# A nanobody on the surface of a bacterial DNA primase

The surface covered by this nanobody is a small β-sheet, the loops beside it and a tryptophan-bearing stretch near the end of the target chain. The target is a DNA primase from Gammaproteobacteria, possibly just one domain of it. All structures and outcomes here come from computational prediction and may not match what real proteins do.

Target sequence: MAGQIPQRFIDDLLARTDVVEIVGERVKLKRAGRNHSGLCPFHQEKSPSFTVSADKQFYHCFGCGAHGNALRFLMEYDRLRFPEAVEHLAARLGLEVPREGTTIPISRRASASARKASICWNWRRASSASV

Starting nanobody: QVQLVESGGGLVQTGDSLRLSCAASGRTSLILQMGWFRQAPGKERELVAAIAREGDMEYYADFAKGRFTISRDNAKNMLYLRMSSLKPEDTAVYYCAARLTSSEYSSSEYEAYWGQGTQVTVSS

Backbone model:
């Protein structure tokens, strides 16, 4: 059982993290104007549709719609649960993750139907097979 | 629910410029990205350009790079496509499209909304 991670710690952690660095360690990125671009790691494509903005600290794939901040990226790419992703970023900064209050079971908020969510919207071609 | 209405299409000559507009209404806060698609007779619908909710990320198809500019006005819920140096091969019905965020998927996954389209005809 794990205590709740304070939101202010999460916010501070993200403010000290560079999403371009986190993503760039895993995905080949090229500078594209003010942003970076590359092939999306979450779906197969030949032309780059995956964009990372240093100014907004967000990634976005125009092909499959994958998007988020550095924590979301770690959760999706490294397949980490939220507390693990927070610990990963905290460790990079030499911080320990604080826990507050009574321990709350994390898994009670599980979402249904996660497996069926992968309907691929192909922006570059007419839609075809479902996933 | 999101509704999209395009305007600004028409008949123009080769080399002309034209600006398409798309007015979005309804639950626009759920929009993850917006884009322009086009469909010429006998061809499949193809992406022209897209812009993310997180403001400065844009995508252009190869044929659009250097000629077309996508932009949006979040205060007015408007999406724009400025087309310059138009060619006959740009003749198509142009559609505004929106993809909604996955965080709002609890019962409606990968919702995409389309306008009715606006015709652009480029004569030689």
């Amino acid at each position: 059982m794990a205590g709740q991670i304070p939101q202010r710690f999460i916010d501070d952690l993200l403010a000290r993290t560079d999403v371009v660095e986190i993503v760039g360690e895993r995905v080949k990125l090229k500078r594209a104007g003010r942003n970076h671009s590359g092939l999306c790691p979450f779906h197969q494509e030949k032309s780059p549709s995956f964009t990372v903005s240093a100014d907004k600290q967000f990634y976005h794939c125009f092909g499959c719609g994958a998007h988020g901040n550095a924590l979301r990226f770690l959760m999706e790419y490294d397949r980490l649960r939220f507390p693990e992703a927070v610990e990963h970023l905290a460790a990079r900064l030499g911080l320990e993750v604080p826990r507050e209050g009574t321990t709350i079971p994390i898994s009670r908020r599980a979402s249904a139907s996660a497996r069926k969510a992968s309907i691929c919207w192909n922006w570059r071609r007419a839609s075809s097979a479902s996933v | 629910q999101v509704q999209l209405v395009e305007s600004g299409g028409g008949l123009v000559q080769t080399g002309d410029s034209l600006r398409l507009s798309c007015a979005a209404s309804g639950r626009t806060s759920l929009i993850l990205q917006m884009g322009w698609f086009r469909q010429a007779p006998g061809k499949e619908r193809e992406l022209v350009a897209a812009i993310a909710r997180e403001g400065d990320m844009e995508y252009y198809a190869d044929f659009a790079k250097g000629r077309f500019t996508i932009s949006r006005d979040n205060a007015k819920n408007m999406l724009y496509l400025r087309m310059s140096s138009l060619k006959p091969e740009d003749t198509a019905v142009y559609y505004c499209a929106a993809r909604l965020t996955s965080s709002e998927y609890s019962s409606s996954e990968y919702e995409a909304y389309w306008g009715q389209g606006t015709q652009v005809t480029v004569s030689s």

Residues are numbered sequentially along each chain, without an antibody numbering scheme. At the start, the binder's CDR2 lies across the sheet, near target F58, H60 and F62. CDR1 also meets H60, while binder F37 and R99 rest against target W121 and W123. Each mutant is built on and compared with the reference, the best design so far. Changes always refer to binder residues.

## CDR2 and the target's sheet

G55→K, in CDR2, gives a much higher predicted affinity. The glycine has no steady contact, whereas the lysine lies against target F58 and hydrogen-bonds through its backbone to target K56. As the pose shifts, binder D56 trades its bonds to target N35 and S53 for a backbone bond to K56, binder R99 reaches target C64, and binder L32 leaves target H67. Lysine's long hydrocarbon stem suits an aromatic ring and probably helps seat the loop. This mutant becomes the reference.

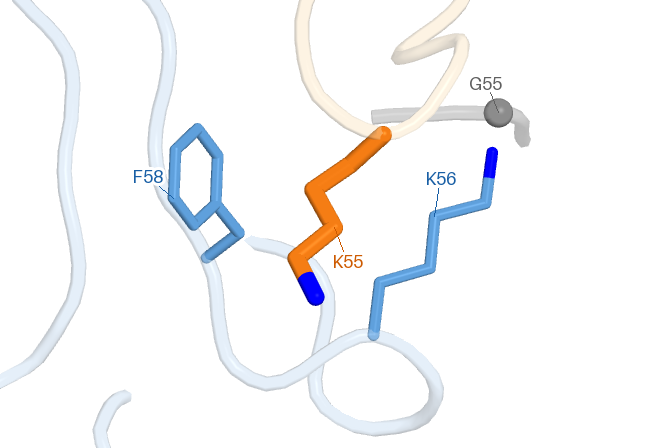
G55→K beside target K56 and F58, with the old side chain gray, the new one orange and target residues blue. Throughout, dashed lines are the polar contacts of just the one model drawn; a bond that most other predictions lack is treated as absent in the text.

A52→H/E54→T is far inferior by the score. In the reference, A52 sits against target H60 and F62, and E54 against target F58 and H67; the mutant has no reliable pose. Histidine may crowd the alanine's niche, or threonine may be too short to replace glutamate.

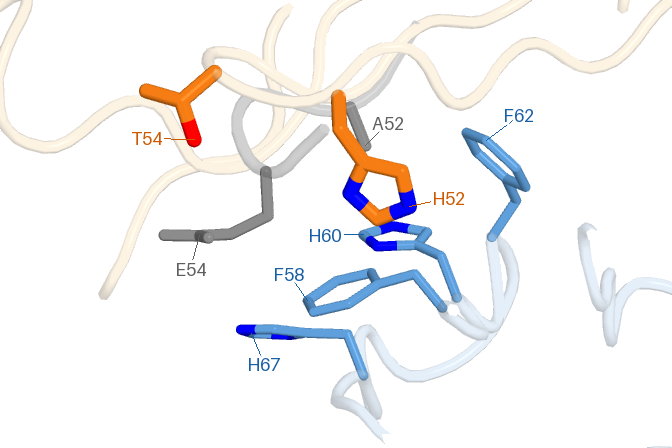
A52→H/E54→T overlaid on the reference pose, with target F58, H60, F62 and H67.

With E54→Q, predicted affinity is essentially unchanged, and the reference stands. Glutamine touches target F58 and H67 just as glutamate does, despite a shift in pose. The negative charge therefore seems dispensable when length and shape are preserved.

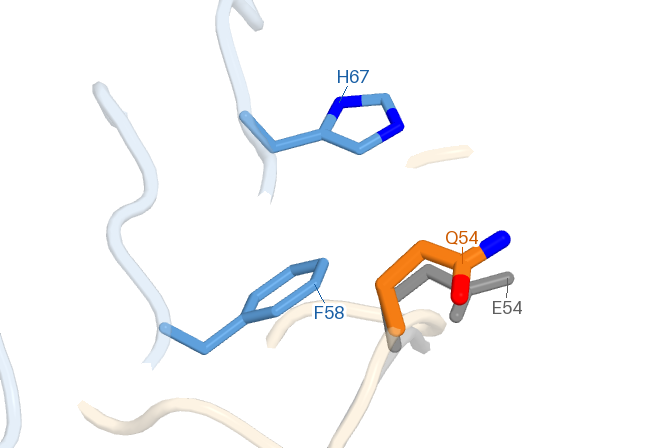
E54→Q with target F58 and H67.

K55→E/S107→E is predicted to destabilize the complex severely. No dependable pose remains to show K55's former contacts with target K56 and F58, while S107, in CDR3, has no steady partner to lose. Charge reversal at 55 is a plausible cause, although the second glutamate may contribute.

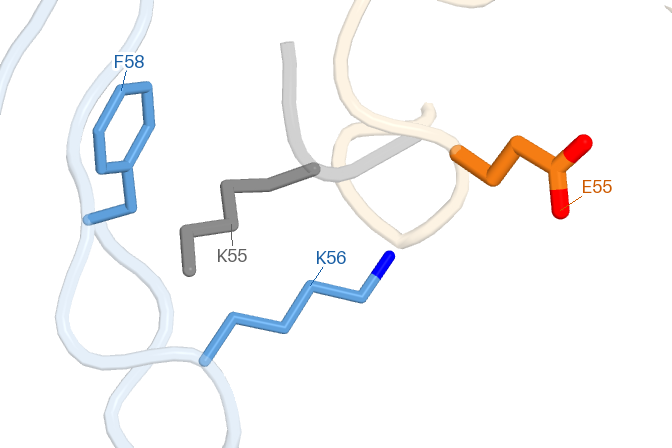
K55→E overlaid on the reference pose, with target K56 and F58.

## CDR3 and the flanks of CDR2

D56→E/A112→E is about level with the reference by the score and is not kept. Position 56 retains its backbone bond to target K56, an interaction that needs no particular side chain. In CDR3, A112 only grazes target A126, whereas E112 lies against target W121, and binder R99 picks up target W123. These extra contacts bring no net benefit.

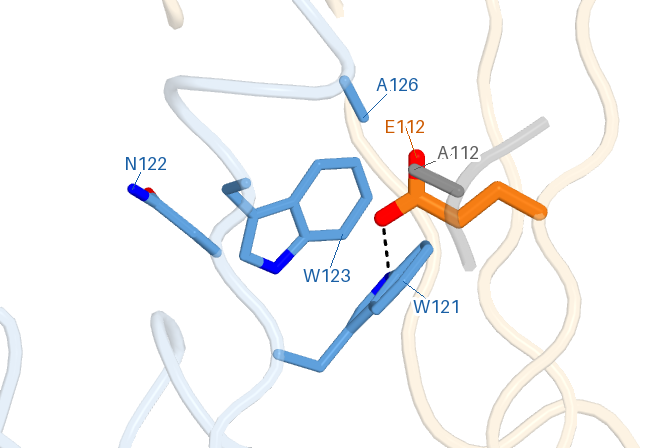
A112→E with target W121, N122, W123 and A126.

Predicted affinity is much lower for E109→F, in CDR3. Neither side chain holds a steady contact with the target, so the contacts do not explain the loss. The pose moves, perhaps because exchanging a charge for a large hydrophobic ring alters the loop.

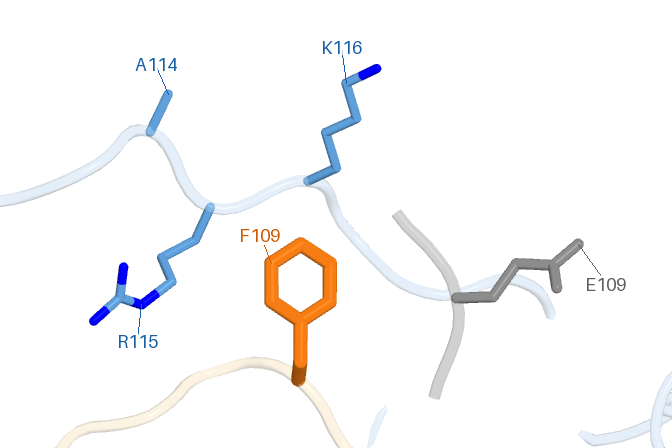
E109→F near target A114, R115 and K116, with the old binder overlaid on the new pose.

A98→T/S107→D, both in CDR3, leaves the predicted stability of the complex about the same and is set aside. A98's glancing touch on target W121 disappears, and position 107 stays free. An acid is evidently tolerated at 107, which points more suspicion at K55→E in the earlier double-glutamate mutant.

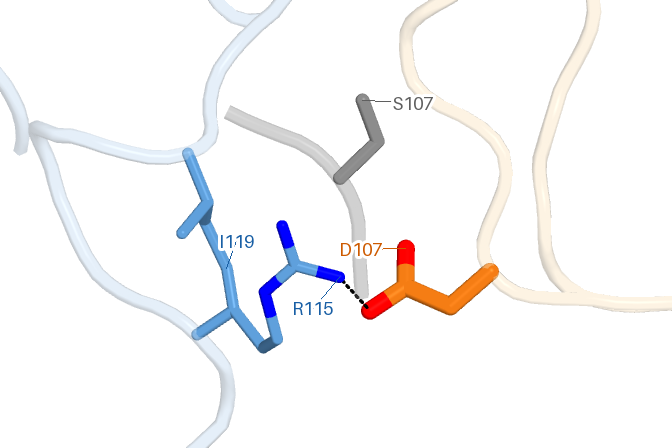
S107→D near target R115 and I119, with the old binder overlaid on the new pose.

For Y59→R/S106→I, predicted affinity hardly moves, so the reference stays. In CDR2, arginine preserves the tyrosine's contact with target F62, reaches target S49 and hydrogen-bonds to the backbone of target P48. Position 106, in CDR3, engages nothing steadily in either form. The new bond may merely repay the cost of restraining and desolvating arginine.

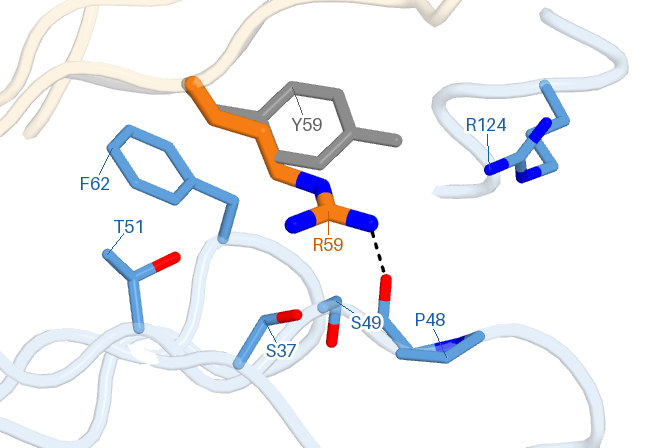
Y59→R with target P48, S49, T51 and F62.

The mutant A52→V/Y59→F is greatly inferior by the score. Both original residues rest on target F62, with A52 also on target H60, and the mutant cannot be placed with confidence. Since position 59 accepts arginine, and both enlargements of A52 accompany a lost pose, crowding at 52 is the likelier explanation. Neither enlargement is tested alone, however.

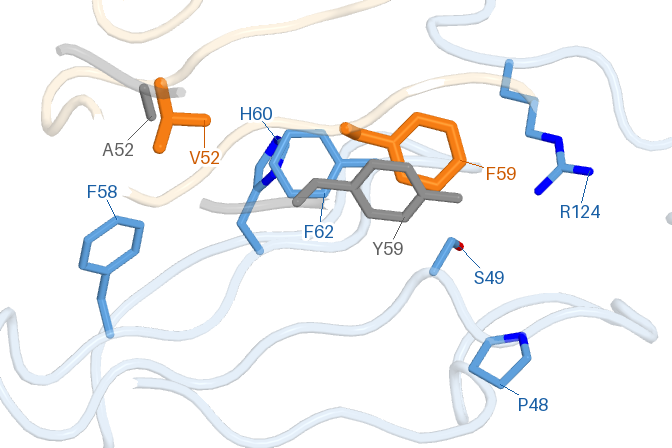
A52→V/Y59→F with target S49, F58, H60 and F62.

K55→G/Y113→W lowers predicted affinity sharply. Glycine gives up the contacts with target K56 and F58, and position 113, in CDR3, has no steady partner before or after. The interface drifts back toward its starting arrangement: binder D56 returns from target K56 to N35, and binder L32 regains target H67. This fits the loss of the lysine's earlier benefit, though the tryptophan's share is unknown.

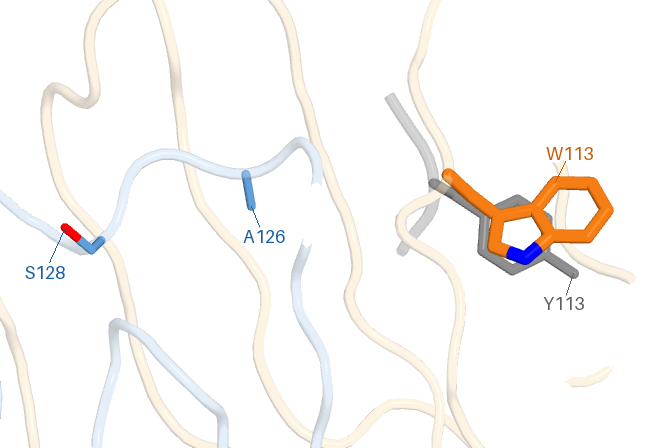
Y113→W near target A126 and S128.

Y59→M/Y105→G is predicted to stabilize the complex. Methionine keeps the tyrosine's contact with target F62 and adds target S49 in a shifted pose, while CDR3 position 105 has no steady contact either way. A flexible, nonpolar chain may fit beside F62 especially well. Yet arginine also reaches S49 without a gain, and glycine could help by freeing CDR3, so the credit belongs to the pair. Both changes enter the reference.

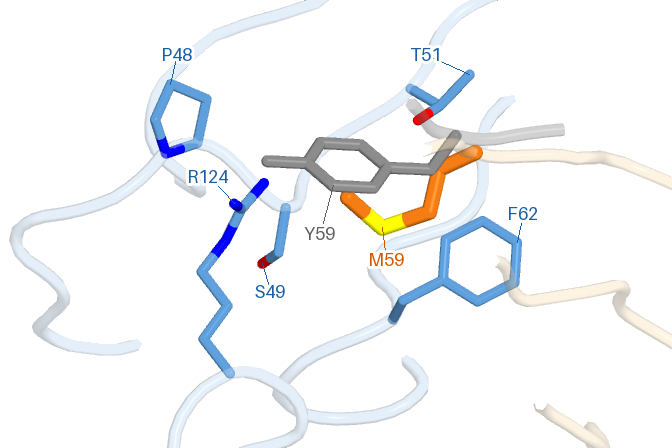
Y59→M with target P48, S49, T51 and F62.

## Around target H60

L32→R/Q33→K, in CDR1, is far inferior by the score. L32 covers target H60 and G65, and Q33 hydrogen-bonds to H60 and the backbone of target F62. Arginine finds no steady partner, and lysine only leans on target W121. Binder R99 also loses its hold on target G63 and C64, and binder M57 leaves target K56. Two long cations appear poorly suited to this close-fitting patch.

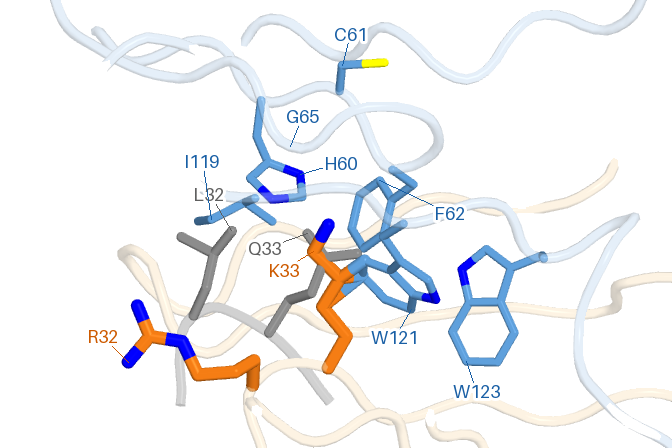
L32→R/Q33→K with target H60, F62, G65, W121 and W123.

Q33→D/E58→T makes little difference to predicted affinity and is not carried forward. Aspartate still hydrogen-bonds to target H60 and touches F62, but loses the bond to the F62 backbone and the contact with target W123; binder R99 leaves target C64. Position 58, in CDR2, only brushes the target in either form. The bond to H60, which aspartate keeps and lysine lacks, may be the more important of Q33's two.

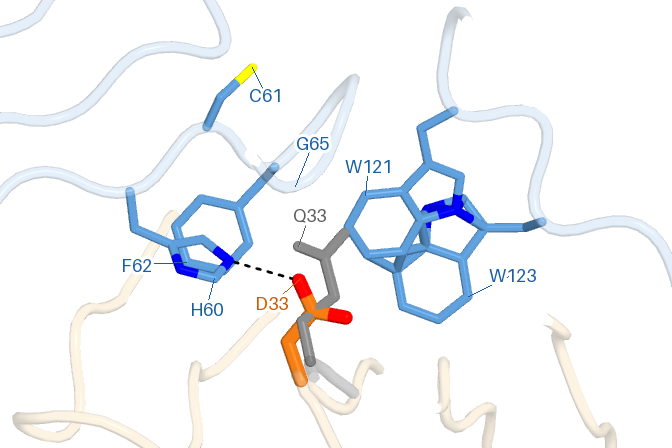
Q33→D with target H60, F62, W121 and W123.

M57→V, in CDR2, is predicted to destabilize the complex greatly. Methionine stretches across the sheet, touching target T51, V52, S53, K56, F58, Y59 and H60, and with valine no credible pose emerges. This single change suggests that hydrophobicity is not enough: a short, branched side chain probably cannot span the same surface.

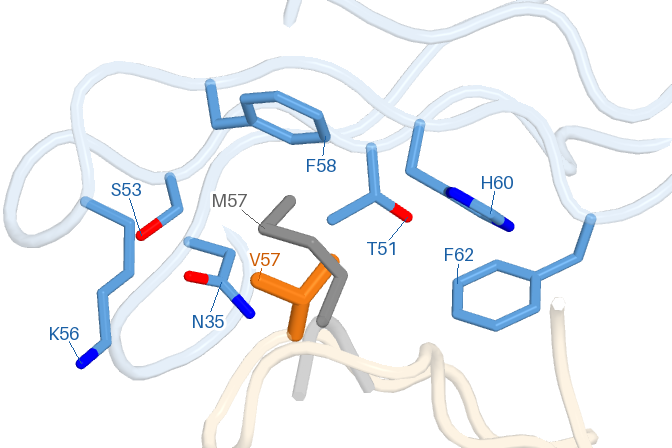
M57→V with target T51, S53, K56, F58 and H60.

## CDR3 and CDR1 near target G65

Predicted affinity is higher with S106→Y/S107→R, in CDR3. Neither serine has a steady partner. Y106 bonds through its backbone to target H67, and both hydrogen-bonds to and lies against target R72 on a helix, while R107 rests on target F42 and A66. Binder S108 gains a backbone-to-backbone bond with target C64, and binder R99 trades its C64 contact for a bond to the backbone of target C120. The larger side chains seem to anchor a previously unattached stretch of loop, though their separate contributions are unresolved. The pair joins the reference.

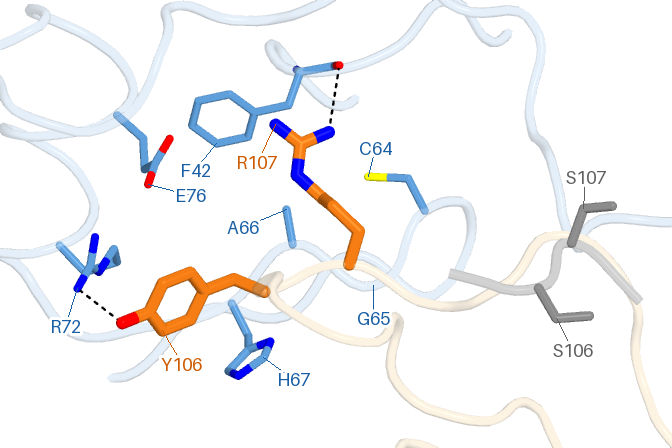
S106→Y/S107→R with target F42, C64, A66, H67 and R72, the old binder overlaid on the new pose.

L32→D/Y113→F is inferior by the score. Aspartate abandons the leucine's contacts with target H60 and G65, and position 113 remains without a steady partner. The pose shifts, and binder R99, R107 and S108 lose their links to target C120, F42 and C64, respectively. Like arginine before it, aspartate fails to replace the packing at 32, suggesting a need for a nonpolar residue, although neither is tested alone.

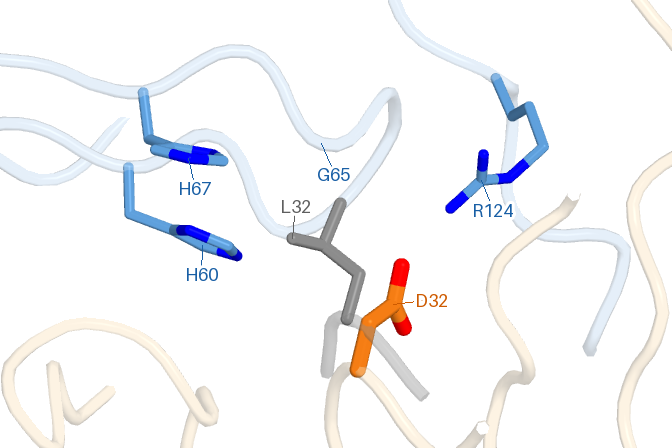
L32→D with target H60, G65 and H67.

## The interface as a whole

The best design carries G55→K/Y59→M/Y105→G/S106→Y/S107→R. It is far superior to the starting nanobody by the score, and its interface is predicted with confidence.

Final nanobody: QVQLVESGGGLVQTGDSLRLSCAASGRTSLILQMGWFRQAPGKERELVAAIAREKDMEMYADFAKGRFTISRDNAKNMLYLRMSSLKPEDTAVYYCAARLTSSEGYRSEYEAYWGQGTQVTVSS

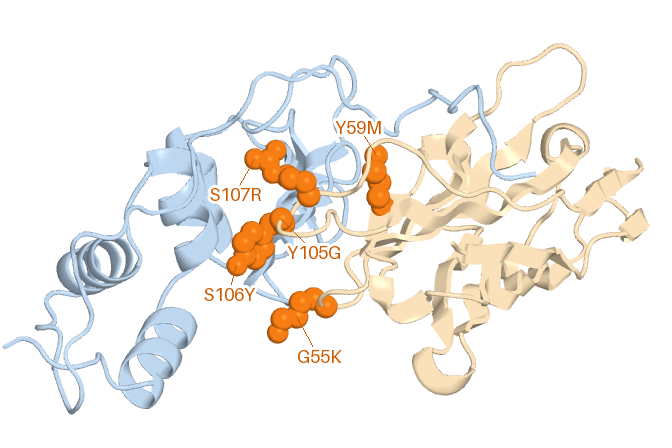
The final complex, with the target pale blue, the binder pale orange and the side chains that differ from the start as orange spheres.

The predictions favor a binder whose CDR2 fits closely over the target's sheet, with a long, flexible methionine at 57 and lysine at 55 beside target F58. These two positions have the firmest evidence, from single changes. Paired changes suggest a small residue at 52 against target H60 and F62, leucine at 32, and a hydrogen-bond partner for H60 at 33. Binder 54 accepts glutamate or glutamine.

Around this core, the predictions favor methionine at 59 together with glycine at 105, and tyrosine and arginine at 106 and 107 to reach target R72 and F42. Binder R99, never varied, ties CDR3 to the target backbone beside W121. The changes to avoid are valine at 57, phenylalanine at 109 and probably bulk at 52, charge at 32, lysine at 33, and glycine or an acid at 55.